# Minibinder variants against a Bacillota guanylate kinase

A tyrosine on a short, tyrosine-rich stretch of sheet was the landmark of this site on guanylate kinase from Bacillota, the enzyme that phosphorylates GMP. The site also took in a helix on which leucines and a glycine lay among arginines and glutamates.

Target sequence: MRGKLIVISGPSGVGKSTVVKEVMAQCETLQFSVSATTRPMRPGEVDGKNYYFVSRDTFQRLIDEDQLLEYAEYVGNYYGTPVGPLDEALAAGRDVLLDIEVQGALRVKSRRPDAILIFMLAPSFQDIEARLYGRGDTAPELILGRLERARWEYTQAVNYDYLVVNDNVDKAVSEILAILKAEKCKAPERLHLLKEDN

Starting minibinder, 77 residues: MKMKIIQKKGERYLVALNDEEGGVEYFAVAVVKDGEVEVLAAFMQMYTSDEVIDLDDEEKEEVRKLFIEQYKKQVLQ

Predicted complex (target, then binder):
């Protein structure tokens, strides 16, 4: 059975990375997708783990050869999802997790309508706000920018297949695992079991 | 690319620069003084949805160019 493509998005402050880490720990067949970028590798990053760090010429060839599921330009650098490693994992029956921002997620959905889009919410928008101010390590005017981004992201959540509220990490993890299981039980995934000649 | 002025205090602007559909890509603090523009700080919403990265000087120069283009359209006209 071919694996499922899972896309998770959600604003900074919702606790998404914690939930994703635990989902990955509990689901051995789930593989994380590594994106490609043209930006230089920064201290502490590892090629092939944080990103595939490629030249602009290499990235352009990936574009020209339709080897990217989605891509975008951010401040003079390209970012994208290589289809080769992703489709190899899916063909091997592994599920693939994309942790990408909302615009990338919507581009994926347009090209892969069977992708499963999950948006993570906090219990309230005030929880996001309180966390960002409570850290105390970001200039107040930049926090306003992060909140503005989060508000816009929330307006896009209606385009997602599932909304998962992170008010308790264990519950959010349980809901994501339940979604993954349910998606594999959909009728199109199991029609081959109706054939009499097997 | 569109600019949204989130806050203005004197010569100091907090802006978001985004595509036509309102996907916010860059946030910057810019100062406009004596006809000159300086980007004091900026961050980008990273490709991974919960990561932001402070921009370096080269990246801030690209944001500065975008700010100037939008400032001429929205504030000077």
């Amino acid at each position: 059975m071919r694996g499922k493509l899972i896309v998770i998005s959600g604003p900074s402050g919702v606790g998404k990375s914690t939930v994703v880490k635990e989902v990955m720990a509990q689901c051995e067949t789930l593989q994380f997708s590594v994106s490609a970028t043209t930006r230089p590798m920064r201290p502490g990053e590892v090629d092939g783990k944080n990103y595939y760090f490629v030249s602009r010429d290499t990235f352009q060839r990936l574009i020209d050869e339709d080897q990217l599921l989605e891509y975008a330009e951010y401040v003079g650098n390209y970012y994208g999802t290589p289809v080769g490693p992703l489709d190899e994992a899916l063909a091997a029956g592994r599920d693939v997790l994309l942790d990408i921002e909302v615009q990338g997620a919507l581009r994926v959905k347009s090209r892969r309508p069977d992708a499963i889009l999950i948006f993570m919410l906090a219990p309230s928008f005030q929880d996001i706000e309180a966390r960002l101010y409570g850290r105390g390590d970001t200039a107040p005017e930049l926090i306003l920018g992060r909140l503005e981004r989060a508000r816009w992201e929330y307006t896009q959540a209606v385009n997602y297949d599932y909304l998962v509220v992170n008010d308790n990490v264990d519950k959010a993890v349980s809901e994501i695992l339940a979604i993954l299981k349910a998606e594999k039980c959909k009728a199109p995934e199991r029609l081959h079991l109706l054939k009499e000649d097997n | 690319m569109k600019m949204k002025i989130i806050q203005k205090k004197g010569e100091r602007y907090l802006v978001a620069l985004n595509d036509e559909e309102g996907g916010v890509e860059y946030f910057a603090v810019a100062v406009v003084k004596d006809g000159e523009v300086e980007v004091l700080a900026a961050f980008m919403q990273m490709y991974t949805s919960d990561e932001v990265i402070d921009l370096d000087d080269e990246e801030k120069e690209e944001v500065r160019k975008l700010f100037i283009e939008q400032y001429k359209k929205q504030v000077l006209q």

All structures and binding outcomes described here came from computation, and none was measured. Each variant was made from the parent sequence, meaning the best design up to that point, and was compared with it.

## The binder's sheet and loops

Variant 1 changed binder glutamate 25 to leucine and threonine 48 to asparagine. Against the parent sequence, predicted binding was weaker. The first mutation removed a negative charge from the third strand, and the second replaced a branched loop residue with an amide. Neither the starting design nor this variant could be placed reliably on the target, so no contact explained the result.

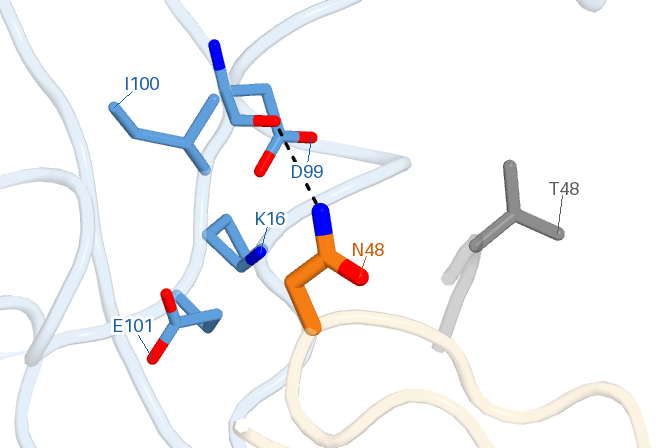
Threonine 48 to asparagine near target Lys16, Asp99 and Glu101, with the old binder laid onto the new pose, the old side chain in gray, the new one in orange and target residues in blue. Here and below, any dashes link polar atoms that lie close in one sampled model; the discussion ignores those that don't recur across predictions.

Variant 2 changed valine 24 to phenylalanine and tyrosine 47 to glutamine. With these in place, the target was predicted to be engaged less well than by the parent sequence. The binder gained an aromatic ring on its third strand and lost one from a loop. Its position remained uncertain, and the two effects could not be separated.

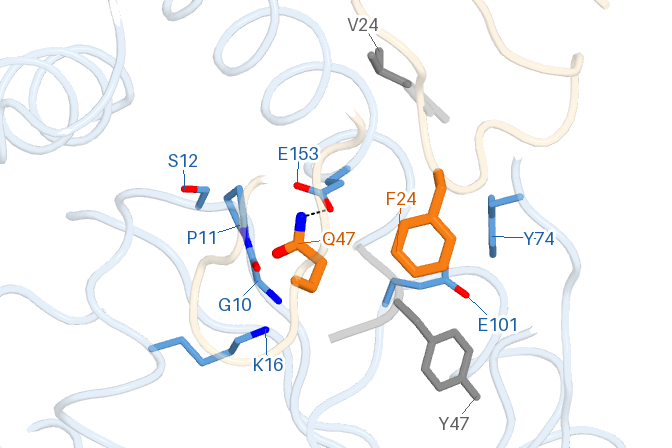
Valine 24 to phenylalanine and tyrosine 47 to glutamine, with the old binder laid onto the new pose and target Lys16, Tyr74 and Glu101 among the residues drawn.

Variant 3, tyrosine 26 to tryptophan with glutamate 59 to methionine, was expected to lose affinity. It enlarged a ring on the third strand and made a charged position on the binder's first helix hydrophobic. There was no dependable complex from which to read a cause.

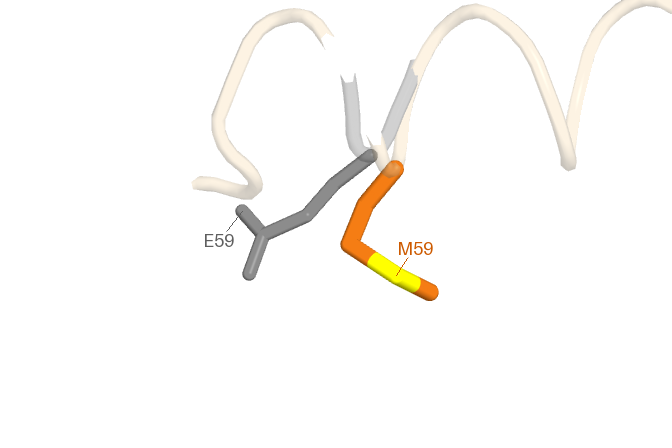
Glutamate 59 to methionine, with the old binder laid onto the new pose and no target residue near enough to draw.

Variant 4 changed threonine 48 to tyrosine, and modelled binding was worse than that of the parent sequence. A large ring may have suited this loop less well than compact threonine, although the binding geometry was too uncertain to show it.

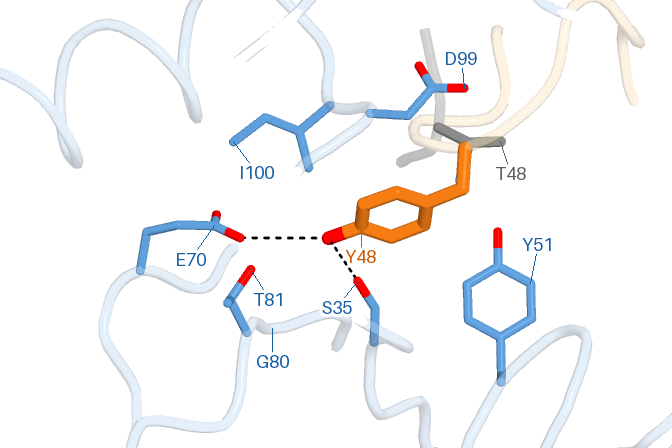
Threonine 48 to tyrosine among target residues including Tyr51, Glu70 and Asp99.

Variant 5, aspartate 19 to serine, came out weaker than the parent sequence in predicted binding. It replaced a carboxylate on the second strand with a small hydroxyl. Neither side chain could be assigned a partner on the target.

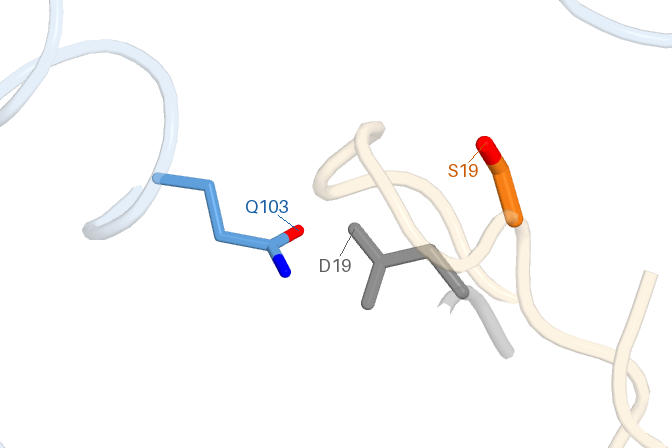
Aspartate 19 to serine beside target Gln103.

Variant 6 changed tyrosine 26 to glycine, and the binder was computed to engage the target less well than the parent sequence. Glycine offers no side chain for packing and tends to destabilize strands. Either could have mattered, but the placement was again unresolved. The starting design remained the parent sequence.

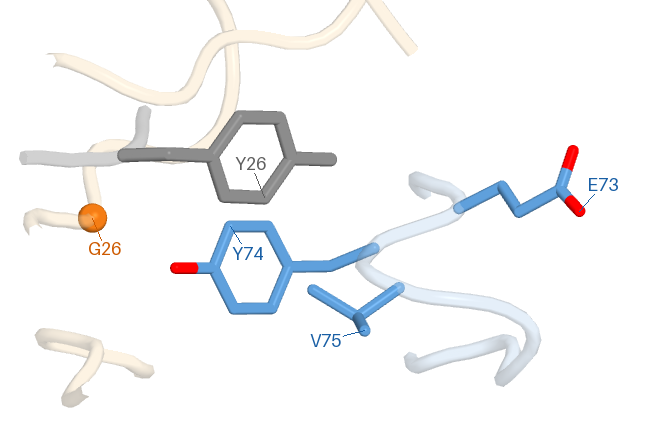
Tyrosine 26 to glycine beside target Glu73, Tyr74 and Val75.

## Along the target helix from Glu141 to Arg149

Variant 7, phenylalanine 43 to glutamine, was predicted to gain affinity. Where the parent sequence had no trustworthy placement, Gln43 on the binder's fourth strand now rested against target Leu142. A leucine might seem to call for a hydrophobic ring, but glutamine can also pack through its methylene groups while leaving its amide to solvent. Its slimmer, more flexible shape probably fitted better against the helix. This variant became the parent sequence.

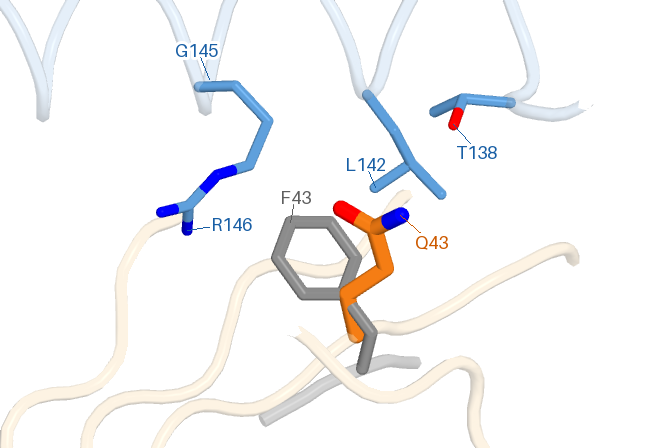
Phenylalanine 43 to glutamine with target Thr138, Leu142, Gly145 and Arg146.

Variant 8 changed glutamine 45 to glutamate, after which predicted binding was worse than that of the parent sequence. Gln45, also on the fourth strand, had packed against target Glu101 and hydrogen-bonded to Arg146. Glu45 instead bonded to the backbone of target Ser12 and lay close to the like charge of Glu153. The binder shifted, gaining some packing elsewhere but losing the backbone bond from its Gly22 to target Glu73. The acidic neighbors seemed to favor a neutral amide, even with an arginine nearby.

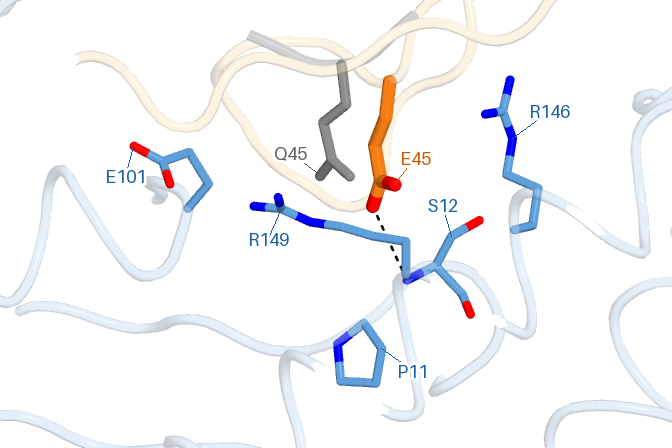
Glutamine 45 to glutamate with target Ser12, Glu101, Arg146 and Arg149.

Variant 9, arginine 12 to asparagine, was about equivalent to the parent sequence in predicted binding. Arg12 on the second strand had formed a salt bridge with target Glu141, whereas Asn12 had no lasting partner. Binder Tyr26 picked up packing against target Tyr74. The salt bridge was apparently worth little, as is common near solvent, or else the new packing offset its loss. The mutation was not kept.

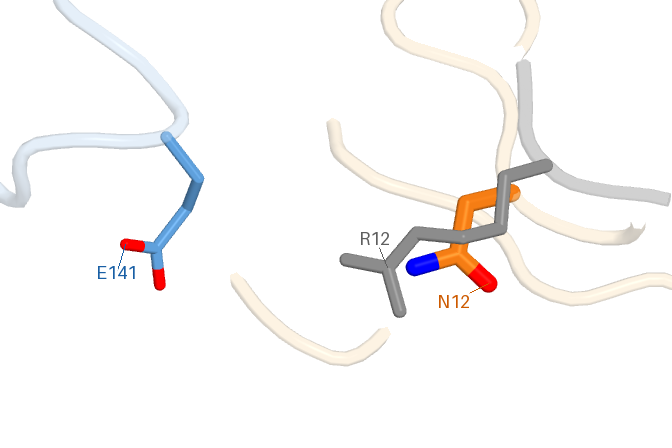
Arginine 12 to asparagine beside target Glu141.

Variant 10 changed glutamate 25 to phenylalanine. With it in place, the target was predicted to be engaged far better than by the parent sequence. Glu25 had both packed against target Arg149 and formed a salt bridge with it, and Phe25 kept only the packing. Binder Phe27 gained contact with target Arg146, while binder Tyr47 and Ser49 made backbone hydrogen bonds with target Glu101, against which Tyr47 had previously packed.

A broad ring can lie well along an arginine, and this one may have helped seat the rest of the interface. Leucine had given no such gain in variant 1, though there it came with a second mutation and an earlier parent sequence. Phe25 was carried forward with Gln43.

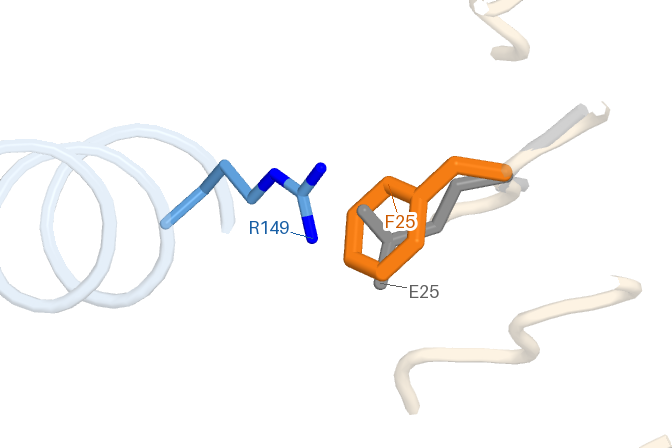
Glutamate 25 to phenylalanine beside target Arg149.

## The fourth strand and neighboring loops

Variant 11, glutamate 20 to arginine with alanine 42 to serine, was expected to lose a great deal of affinity. The backbone of loop residue Glu20 had hydrogen-bonded to target Arg107, but Arg20 held no stable contact. Position 42 only grazed target Leu142 with either side chain. The binder moved and, despite new contacts, lost those of Gly22 with target Glu73 and Met44 with target Tyr74. Repulsion between the arginines was a plausible cause, but a contribution from the serine could not be excluded.

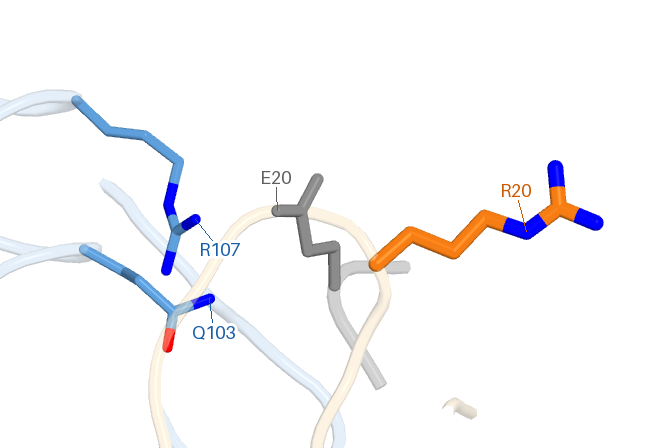
Glutamate 20 to arginine near target Gln103 and Arg107.

Variant 12 changed alanine 42 to methionine, and computed binding was worse than that of the parent sequence. The longer side chain made only the same glancing contact with target Leu142, so the contacts did not account for the loss. Alanine stayed.

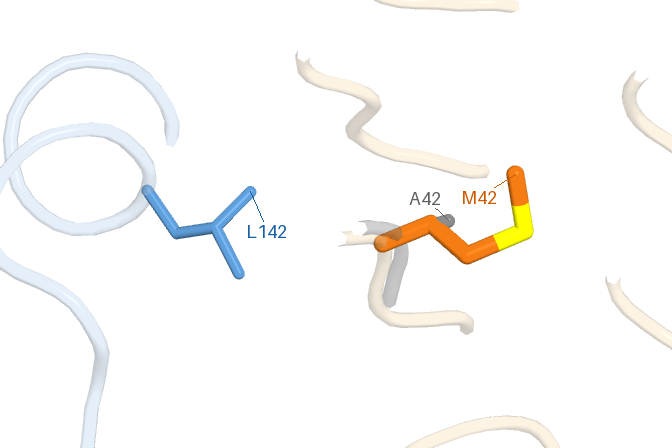
Alanine 42 to methionine beside target Leu142.

Variant 13 changed glutamine 45 to asparagine and threonine 48 to asparagine. Relative to the parent sequence, predicted binding was far weaker. One methylene shorter than glutamine, Asn45 kept neither the packing against target Glu101 nor the bond to Arg146. Residue 48 left target Glu70 and Tyr71 for Tyr51. The binder was displaced, losing the backbone bonds of Glu20 and Gly22 and the contact of Met46 with target Ala72. Reach at 45 and shape at 48 may both have mattered, since neither mutation was tested alone.

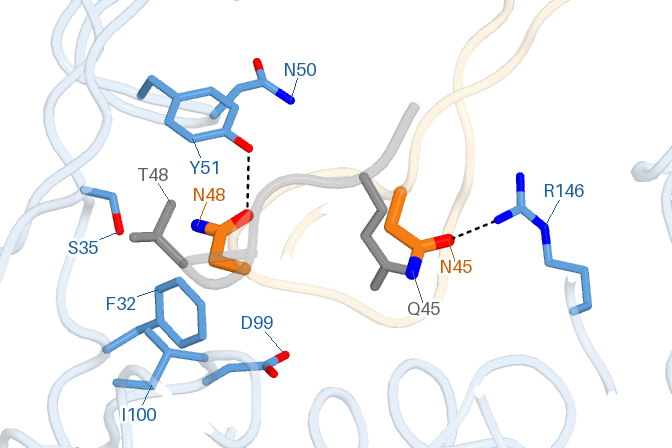
Glutamine 45 and threonine 48 each changed to asparagine, with the old binder laid onto the new pose near target Tyr51, Asp99 and Arg146.

Variant 14 changed glutamine 43 to tryptophan, and modelled engagement of the target was far poorer than with the parent sequence. Trp43 touched target Glu141 as well as Leu142, but the binder shifted. New packing appeared, while the backbone bonds of Glu20 and Gly22 broke and Phe27 left target Arg146. Both aromatic residues tried at 43 had now ranked below glutamine, suggesting that a bulky ring there kept the sheet from settling.

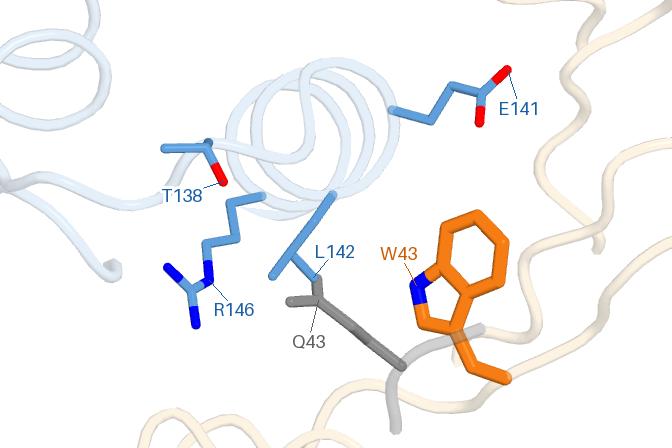
Glutamine 43 to tryptophan with target Thr138, Glu141, Leu142 and Arg146.

## Across the site, from the Tyr74 strand to the helix

Variant 15, glycine 23 to leucine with valine 24 to leucine, was predicted to lose much affinity. At the start of the third strand, Gly23 had lightly brushed target Ala72 and Arg107, and Val24 had skimmed Ala72 through Tyr74. Leu23 packed against target Gln103 and Leu24 against Tyr74, but the binder moved, giving up the backbone bonds of Glu20 and Gly22 and the packing of Gln45 against target Glu101. The added bulk probably prevented a close backbone approach, though neither leucine could be singled out.

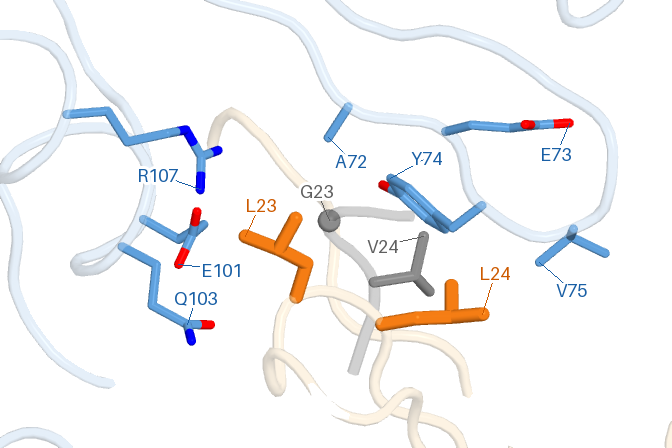
Glycine 23 and valine 24 each changed to leucine, with target residues including Glu73, Tyr74, Gln103 and Arg107.

Variant 16 changed glutamate 62 to histidine, leaving predicted binding on par with that of the parent sequence. Glu62 on the binder's first helix had made no persistent contact. His62 reached target Val75, while binder Leu55 lost its packing against Tyr74. This looked like an even exchange, and the mutation was not retained.

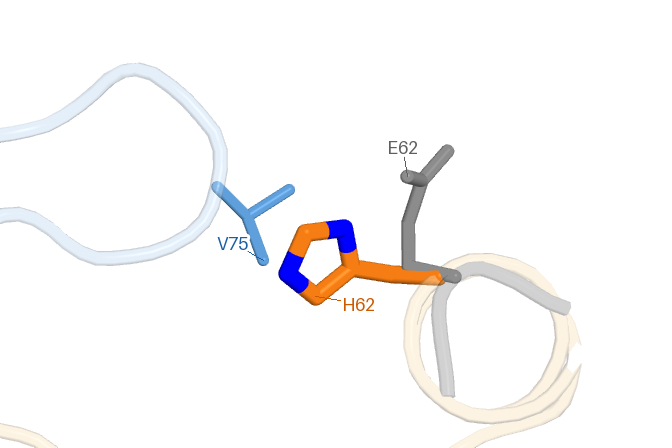
Glutamate 62 to histidine beside target Val75.

Variant 17, arginine 12 to proline, was far weaker than the parent sequence in computed binding. Arg12 had paired with target Glu141, and with proline the binder could no longer be placed with confidence. Asparagine had removed the same salt bridge at no evident cost, so the likelier cause lay in the backbone. Proline lacks an amide hydrogen and has restricted geometry, which may have disrupted the second strand.

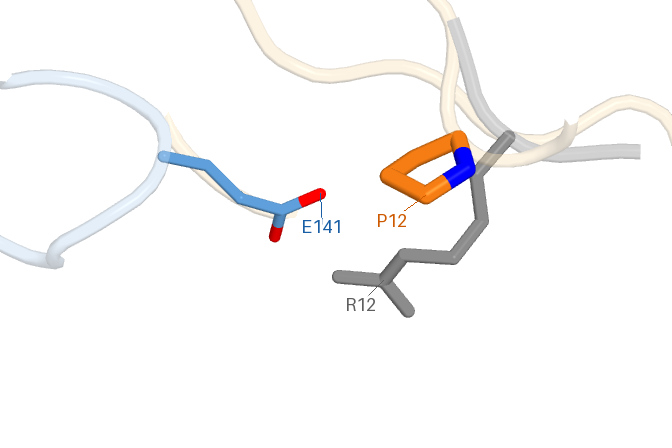
Arginine 12 to proline near target Glu141, with the variant laid onto the earlier design's pose.

Variant 18 changed glycine 22 to histidine and phenylalanine 27 to leucine. With both in place, the target was predicted to be engaged better than by the parent sequence. In the loop, His22 kept the backbone hydrogen bond with target Glu73 and added packing against that residue. On the third strand, Leu27 still covered target Gly145 and Arg146 but no longer reached Arg149.

Binder Gln7 gained contact with target Leu144, while Arg12 and Leu14 left target Glu141 and Leu55 left Tyr74. The gain could have come from the added packing in the loop, a closer fit of leucine over the helix glycine, or both. Both mutations were kept.

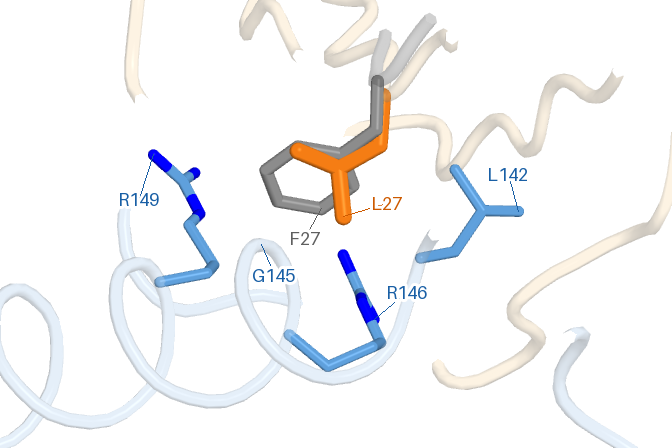
Phenylalanine 27 to leucine with target Leu142, Gly145, Arg146 and Arg149.

## The whole interface

Variant 18 was the best design overall, ranking far above the start with a confidently predicted interface. It carried glycine 22 to histidine, glutamate 25 to phenylalanine, phenylalanine 27 to leucine and phenylalanine 43 to glutamine.

Final sequence: MKMKIIQKKGERYLVALNDEEHGVFYLAVAVVKDGEVEVLAAQMQMYTSDEVIDLDDEEKEEVRKLFIEQYKKQVLQ

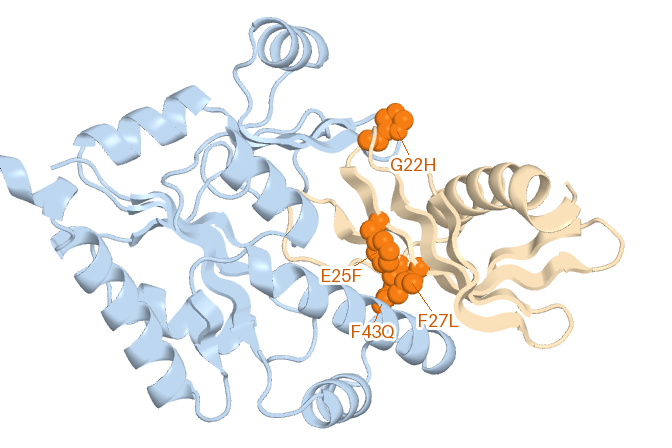
The final complex, with the target in pale blue, the binder in pale orange and side chains that differ from the start as orange spheres.

Along the target helix, the predictions favored uncharged side chains of well-matched size: an aromatic ring at binder position 25 against Arg149, a slender glutamine at 43 against Leu142, and a hydrophobic residue at 27 over Gly145 and Arg146. Target Tyr74 was surrounded by binder Val24, Tyr26, Met44 and Met46, with a hydrogen bond from Glu59. Position 45 did best with a long, neutral amide beside target Glu101, and position 48 with threonine against Glu70 through Ala72.

The favored design also held the target through backbone hydrogen bonds, from binder Glu20 to Arg107, His22 to Glu73, Ser49 to Glu101 and Asp50 to Asp99, with Asp50 adding a salt bridge to target Lys16. The bonds at 20 and 22 were repeatedly lost in poorer variants, whereas the salt bridge to target Glu141 appeared dispensable. The predictions argued against large rings at 43, a negative charge at 45, methionine at 42, paired leucines at 23 and 24, and strand-weakening residues such as proline at 12 or glycine at 26.